Substitutions in a nanobody against chloroplast translation initiation factor IF-1

The target is translation initiation factor IF-1, chloroplastic, from Cupressales: MSTKKNFVTVEGVVTIAYPNGMFLVHLDNDIDVLTVVSGKIRYRTIRVVPGDRVTVELPLYDLSKGRIIYRHPVKRNDDDDFISATDQY

The starting nanobody, numbered sequentially along its chain, is: QVQLQESGGGLVQPGGSLRLSCAASGFTLGDFTASWVRQAPGEGREWVSSILPKGGPTYYADSVKGRFTIARDNVKNTLYLLMDSLKSDDTAVYYCARHDMATRETSWGQGTQVTVSS

Computed backbone of the complex, before any changes:
Amino acid sequence: MSTKKNFVTVEGVVTIAYPNGMFLVHLDNDIDVLTVVSGKIRYRTIRVVPGDRVTVELPLYDLSKGRIIYRHPVKRNDDDDFISATDQY
Amino acid sequence: QVQLQESGGGLVQPGGSLRLSCAASGFTLGDFTASWVRQAPGEGREWVSSILPKGGPTYYADSVKGRFTIARDNVKNTLYLLMDSLKSDDTAVYYCARHDMATRETSWGQGTQVTVSS
């Protein structure tokens, strides 16, 4: 297993989506981070909305430049058997 | 206004120690991520160490790990870099930085010169 040098990842919830493509994320350690989405998120057309749980990548050499690199899937209630088709956005 | 003032640099022999200070004014240092970054002659800036807000974790570049310690004194509103086992490769101007993660802004000090030479 390898990790990226000079980066750390943190987890949080998107609280605000701005028209300019930026997202305010409230991290699990009670820090707010203004983020952009990674190129991977854009290329995969993954839509990020308020309430989404995300992984944010912070460059250690400029911790002001956080970006969202992963949107966690929403867990579903399994009581509805016919709602089995899912679009992962 | 937001100000950062480094001090504590100087000339030291290899194997020696220095403590750098970065006095912050106009903001509460403990509420922000802070870093030390250095620039050797003819080179770009090199990240050295960071400390996250409040009681958050510290991080170090591989080149200084085990020799340097970042610390913050919230009473004095001052960031420190404790440098041990100094080498000639540590010669640089050292800058402290405040990172505002909510606005994506970084504020820099003016730098303090560290020279490691026999």

Every structure and binding outcome described here is computed rather than measured.

Mutant 1. After T33→D + M101→Y, the predicted interface is far less stable than that of the parent, the best design so far. In the parent, CDR1 residue T33 rests on target L63, while CDR3 residue M101 packs against target V33 and L58 and pairs its backbone with target L34. The mutant cannot be placed reliably, and neither substitution can be blamed alone.

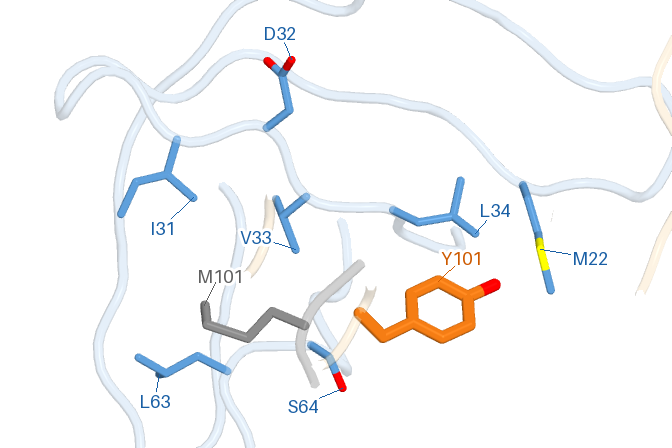
M101→Y near target V33, L34 and L63, with the old side chain gray, the new one orange and target residues blue. Each close-up shows one of several predicted models, with close polar atoms joined by dashes; the discussion ignores those that don't recur across predictions.

Mutant 2. The H99→Y mutant's predicted engagement with the target fades sharply. H99 in CDR3 lies against target L63, and tyrosine yields no dependable binding pose. Its larger ring may not fit.

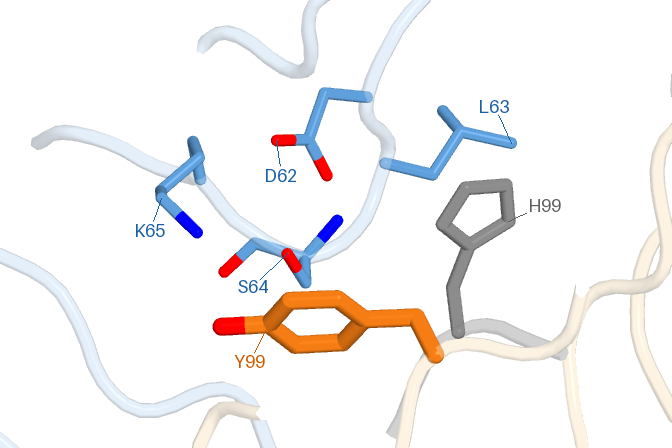
H99→Y laid onto the parent's pose, near target D62, L63 and S64.

Mutant 3. Here S35→Y is examined, and modelled binding is greatly diminished. The CDR1 serine only grazes target L60 and L63, yet replacing it leaves the complex uncertain. A position with little contact may still have little spare room.

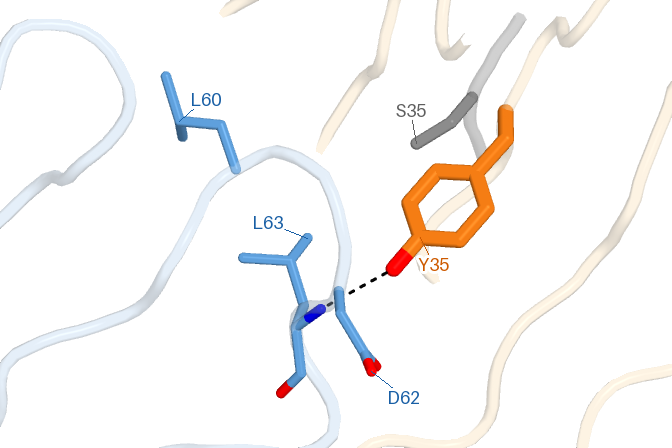
S35→Y beside target L60, D62 and L63.

Mutant 4. The computed effect of M101→K is much weaker engagement. No convincing complex emerges, plausibly because lysine brings a charge to the nonpolar surface of target V33 and L58 that methionine covers.

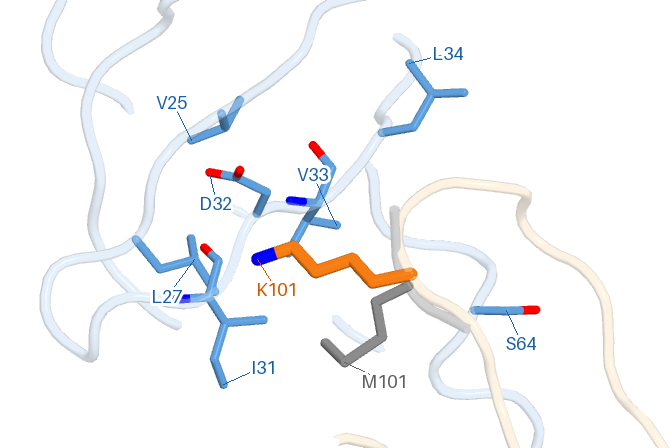
M101→K laid onto the parent's pose, near target I31, V33 and L34.

Mutant 5. If M101→T + R104→G is introduced, binding is predicted to suffer. Threonine keeps the backbone pairing, hydrogen-bonds to the target D32 backbone and touches target L63, but loses target L58. Glycine gives up the CDR3 arginine's packing on target M22, L34, S64 and K65 and its hydrogen bonds to the target backbone at L34 and G66. Either loss could matter.

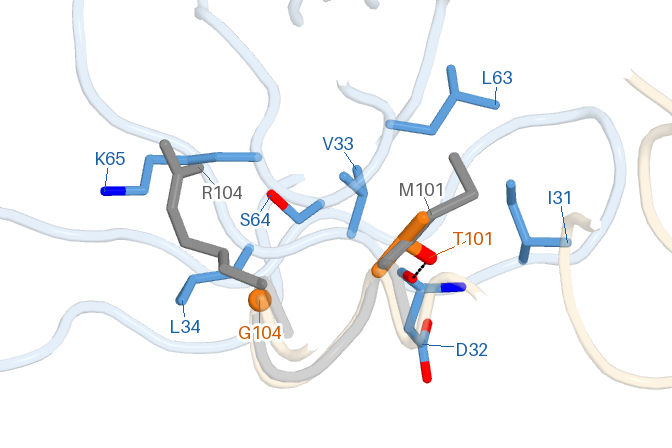
M101→T + R104→G with target D32, V33, L34 and K65.

Mutant 6. For S50→M + Y59→I, the predicted result is a large loss relative to the parent. In CDR2, S50 hydrogen-bonds to the target L60 backbone, and Y59 covers target V8 and L60. The mutant has no trustworthy pose, perhaps for lack of the small hydroxyl side chain, the ring, or both.

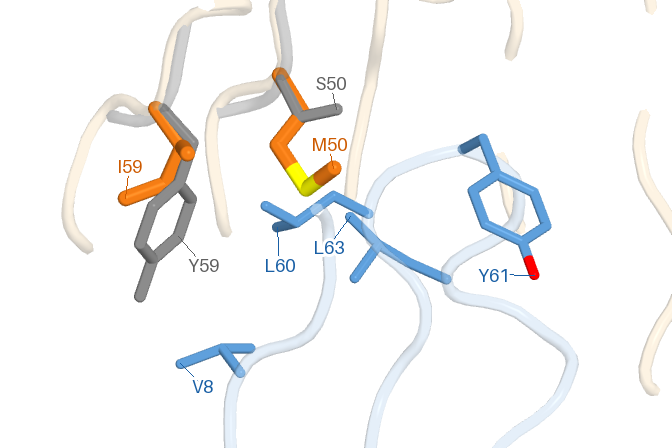
S50→M + Y59→I laid onto the parent's pose, near target V8 and L60.

Mutant 7. The modelled interface after T33→P + M101→I is about as stable as before. Proline still meets target L63. Isoleucine keeps target V33 and the backbone pairing, trading target L58 for I31 and L63. Elsewhere, binder L52 gains target L63 and binder H99 gains target D62 and S64, while binder R104 loses target S64. These exchanges seem to balance, and the parent stays.

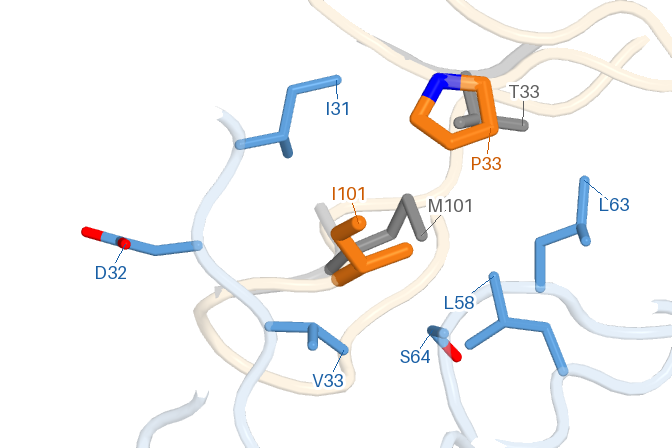
T33→P + M101→I among target I31, V33, L58 and L63.

Mutant 8. The L52→F mutant's predicted engagement intensifies. The CDR2 leucine hardly reaches target L63, whereas phenylalanine packs against target I31, L58 and L63. The broader ring appears to fill out a hydrophobic patch. This mutant becomes the parent.

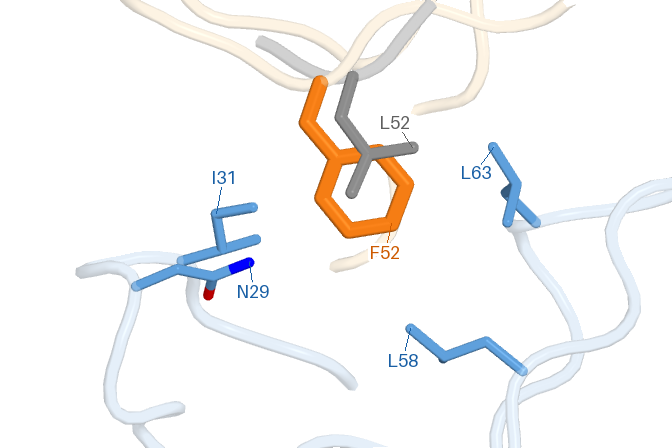
L52→F with target N29, I31, L58 and L63.

Mutant 9. Here H99→M is examined, and computed binding is essentially unaffected. Histidine's packing on target L63 gives way to glancing contact with target D62 and L63. That packing seems dispensable, and a flexible chain may fit where tyrosine does not. The parent keeps H99.

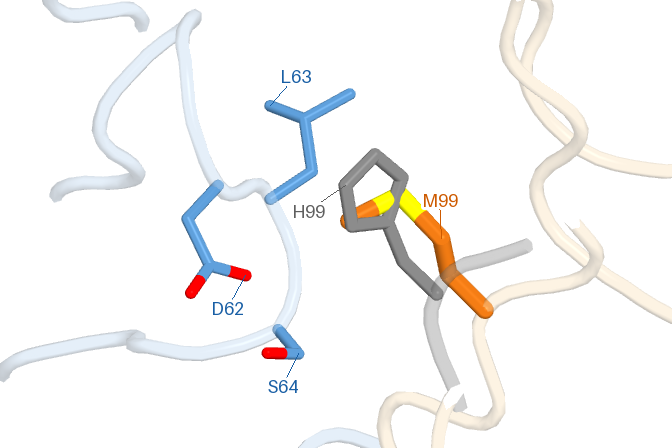
H99→M beside target D62, L63 and S64.

Mutant 10. The predicted effect of Y59→F + T103→A is improved engagement. Phenylalanine keeps target V8 and exchanges target L60 for M1, while alanine in CDR3 drops a faint contact with target L34. Binder H99 gains packing on target D62, and binder T106 recovers the starting design's hydrogen bonds to target D62 and S64. However, framework residue W47 loses target N6, Y61 and its hydrogen bond to the target L60 backbone. These mixed changes do not clearly explain the gain or assign it to one substitution. Both are carried forward.

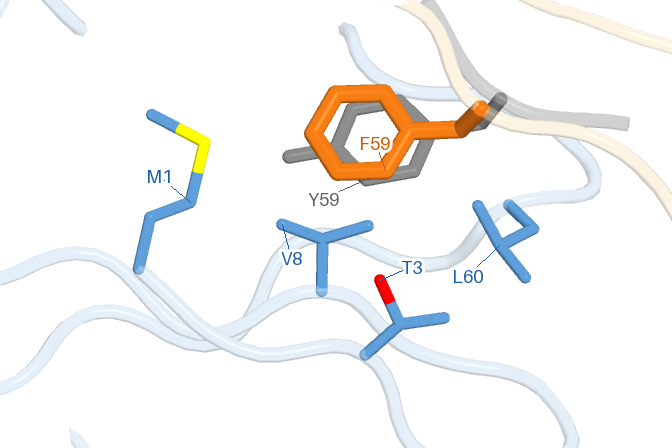
Y59→F with target M1, T3, V8 and L60.

Mutant 11. If T33→S is introduced, binding is expected to improve. Serine touches target L63 just as threonine does, and binder W47 regains target N6, Y61 and the hydrogen bond to target L60. Removing a methyl group may let the nanobody settle more comfortably. This mutant becomes the parent.

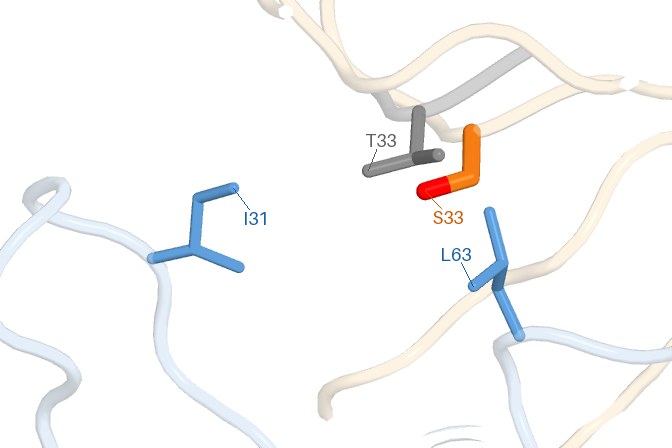
T33→S near target I31 and L63.

Mutant 12. For M101→S + R104→G, the computed result is a loss relative to the parent. Binder M101 now spans target I31, V33, L58 and L63. Serine retains only V33 of these, although it touches target S64 and hydrogen-bonds to the target D32 backbone. Glycine again forfeits arginine's packing and hydrogen bonds, and binder H99 loses a hydrogen bond to target D62. The new polar contacts apparently cannot compensate.

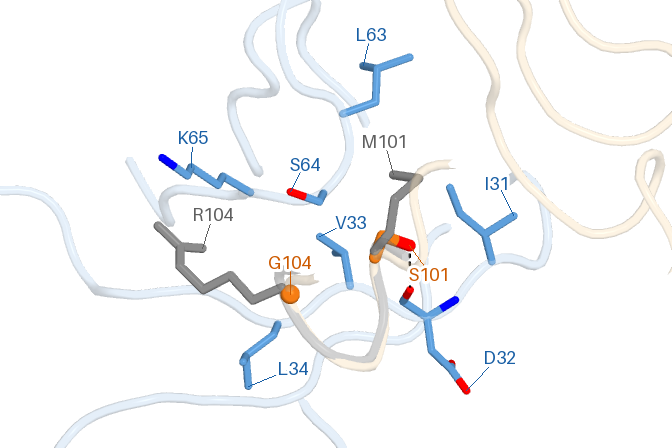
M101→S + R104→G with target D32, V33, L34 and K65.

Mutant 13. The predicted interface after S50→R + A102→K is far less stable. Arginine reaches target V8 and L63 but sacrifices serine's hydrogen bond to the target L60 backbone. Binder W47 loses its own bond there along with target N6, and binder S33 loses target L63. Lysine in CDR3 rests on target D32 as alanine does. Crowding at position 50 is a reasonable suspect, though it is not tested alone.

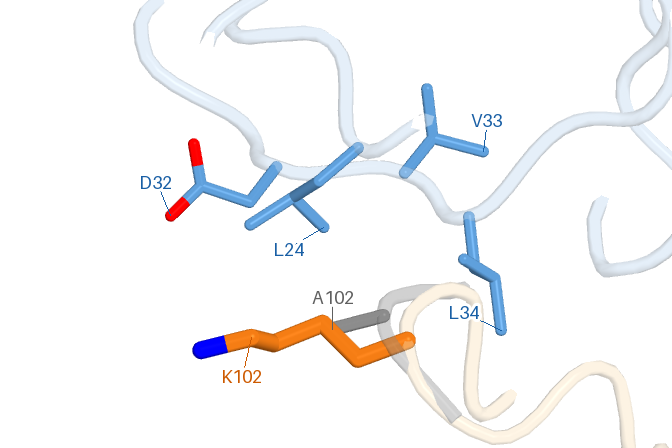
A102→K near target L24, D32, V33 and L34.

Mutant 14. The S33→N + M101→S mutant's modelled engagement falls steeply. Asparagine keeps target L63 and adds a hydrogen bond to its backbone, but serine again sheds most of methionine's hydrophobic packing. Binder F52 also leaves target I31 and L58 and picks up target V10. Added hydrogen bonds seem a poor trade for covering this patch.

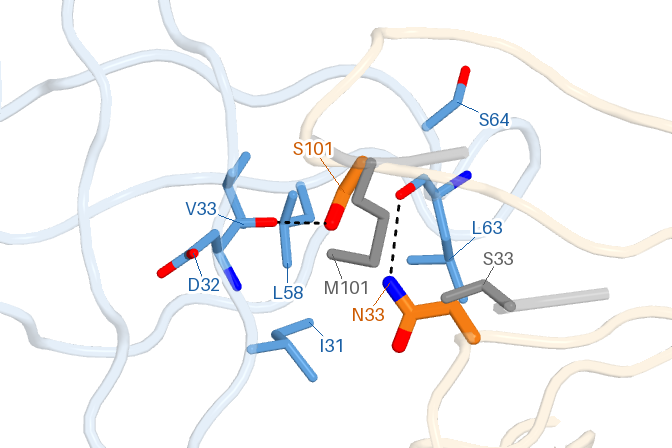
S33→N + M101→S among target I31, V33, L58 and L63.

Mutant 15. Here R104→K is examined, and predicted binding is diminished. Lysine keeps packing on target M22 and L34 and the bond to the target G66 backbone, but loses target V36, K65 and the bond to the target L34 backbone. Since the charge is unchanged, arginine's reach and its flat, hydrogen-bonding guanidinium group probably make the difference.

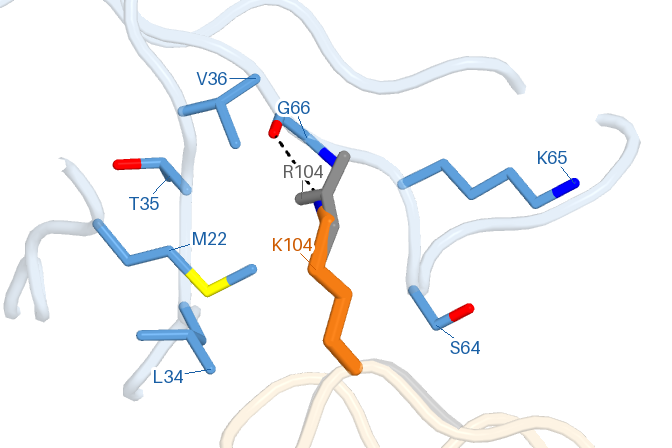
R104→K with target M22, L34, V36, K65 and G66.

Mutant 16. The computed effect of M101→T is reduced engagement. Threonine keeps target V33, L63 and the backbone pairing, and adds a bond to the target D32 backbone. It misses target I31 and L58, however, and binder F52 also loses target L58. This single substitution suggests that hydrophobic reach matters more here than an extra hydrogen bond.

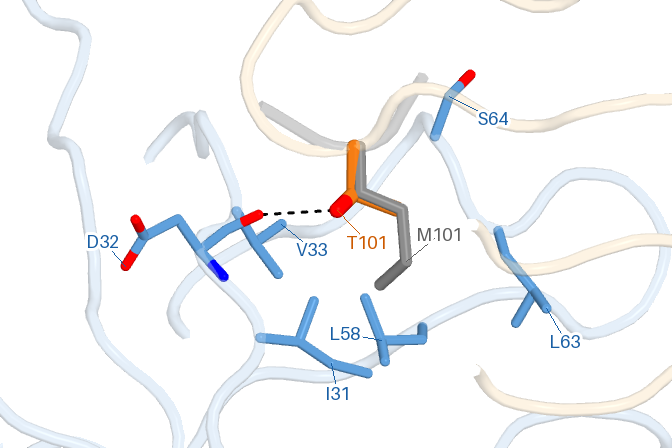
M101→T among target I31, D32, V33 and L58.

Mutant 17. If H99→R + M101→I is introduced, the prediction is severe impairment. Arginine forms a salt bridge with target D62 and a hydrogen bond to the target Y61 backbone, but gives up histidine's packing on target L63 and S64. Isoleucine loses target V33 and L58 while gaining target S64. Binder T106 loses its bonds to target D62 and S64, and binder W47 loses target N6. Isoleucine is tolerated in mutant 7, so arginine may be the disruptive partner, although the backgrounds differ.

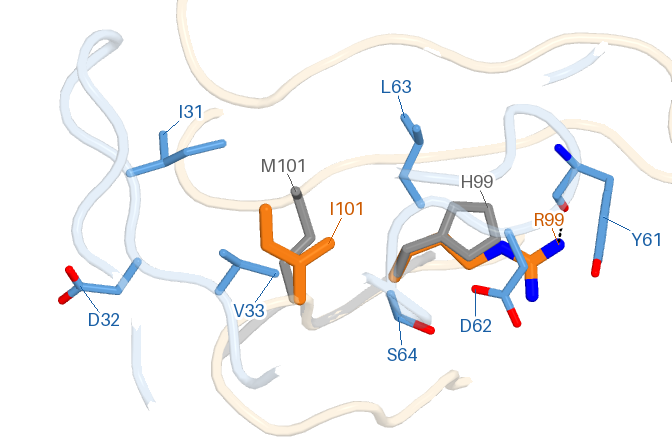
H99→R + M101→I near target I31, Y61, D62 and S64.

Mutant 18. For S50→I + A103→G, the predicted result is a large loss relative to the parent, with no reliable pose. Isoleucine's side chain cannot reproduce serine's hydrogen bond to the target L60 backbone. Binder A103 only brushes target L34, but glycine could loosen CDR3, so the cause remains unresolved.

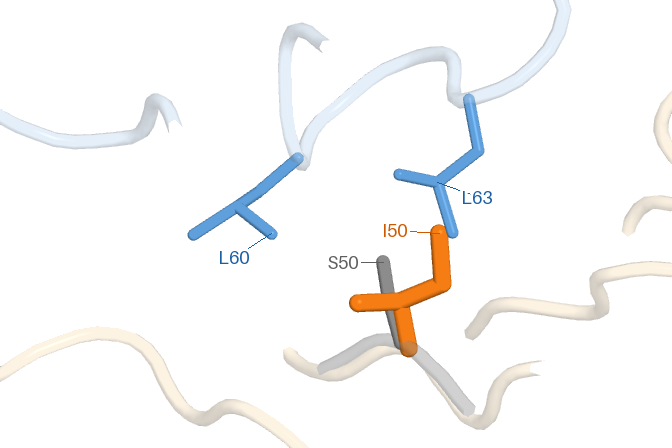
S50→I laid onto the parent's pose, near target L60 and L63.

The best design is mutant 11, which carries T33→S + L52→F + Y59→F + T103→A. It has a confidently modelled interface and is predicted to bind far better than the starting nanobody.

Its sequence is: QVQLQESGGGLVQPGGSLRLSCAASGFTLGDFSASWVRQAPGEGREWVSSIFPKGGPTFYADSVKGRFTIARDNVKNTLYLLMDSLKSDDTAVYYCARHDMAARETSWGQGTQVTVSS

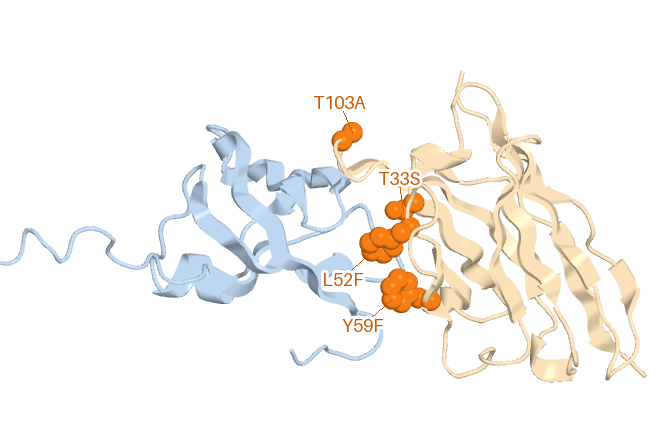
The final complex, with the target pale blue, the binder pale orange and side chains that differ from the start as orange spheres.

The predictions favor a binder that covers the hydrophobic patch of target I31, V33, L58 and L63, using an aromatic ring at position 52 and a sizeable aliphatic side chain such as methionine at 101, whose backbone pairs with target L34. They prefer arginine to lysine at 104, where it bonds to the target backbone at L34 and G66, and serine to threonine at 33. Around this core, binder W47 and S50 hold the target L60 backbone, binder F59 covers target V8 and L60, and binder H99 and T106 engage target D62 and S64, with methionine also tolerated at 99.

The predictions disfavor tyrosine at binder positions 35 and 99, and lysine or short polar residues at 101. Every mutant with a larger residue at 50 also fares much worse, though each carries a second substitution. A new hydrogen bond or salt bridge is not expected to help when it costs the packing and hydrogen bonds already in place.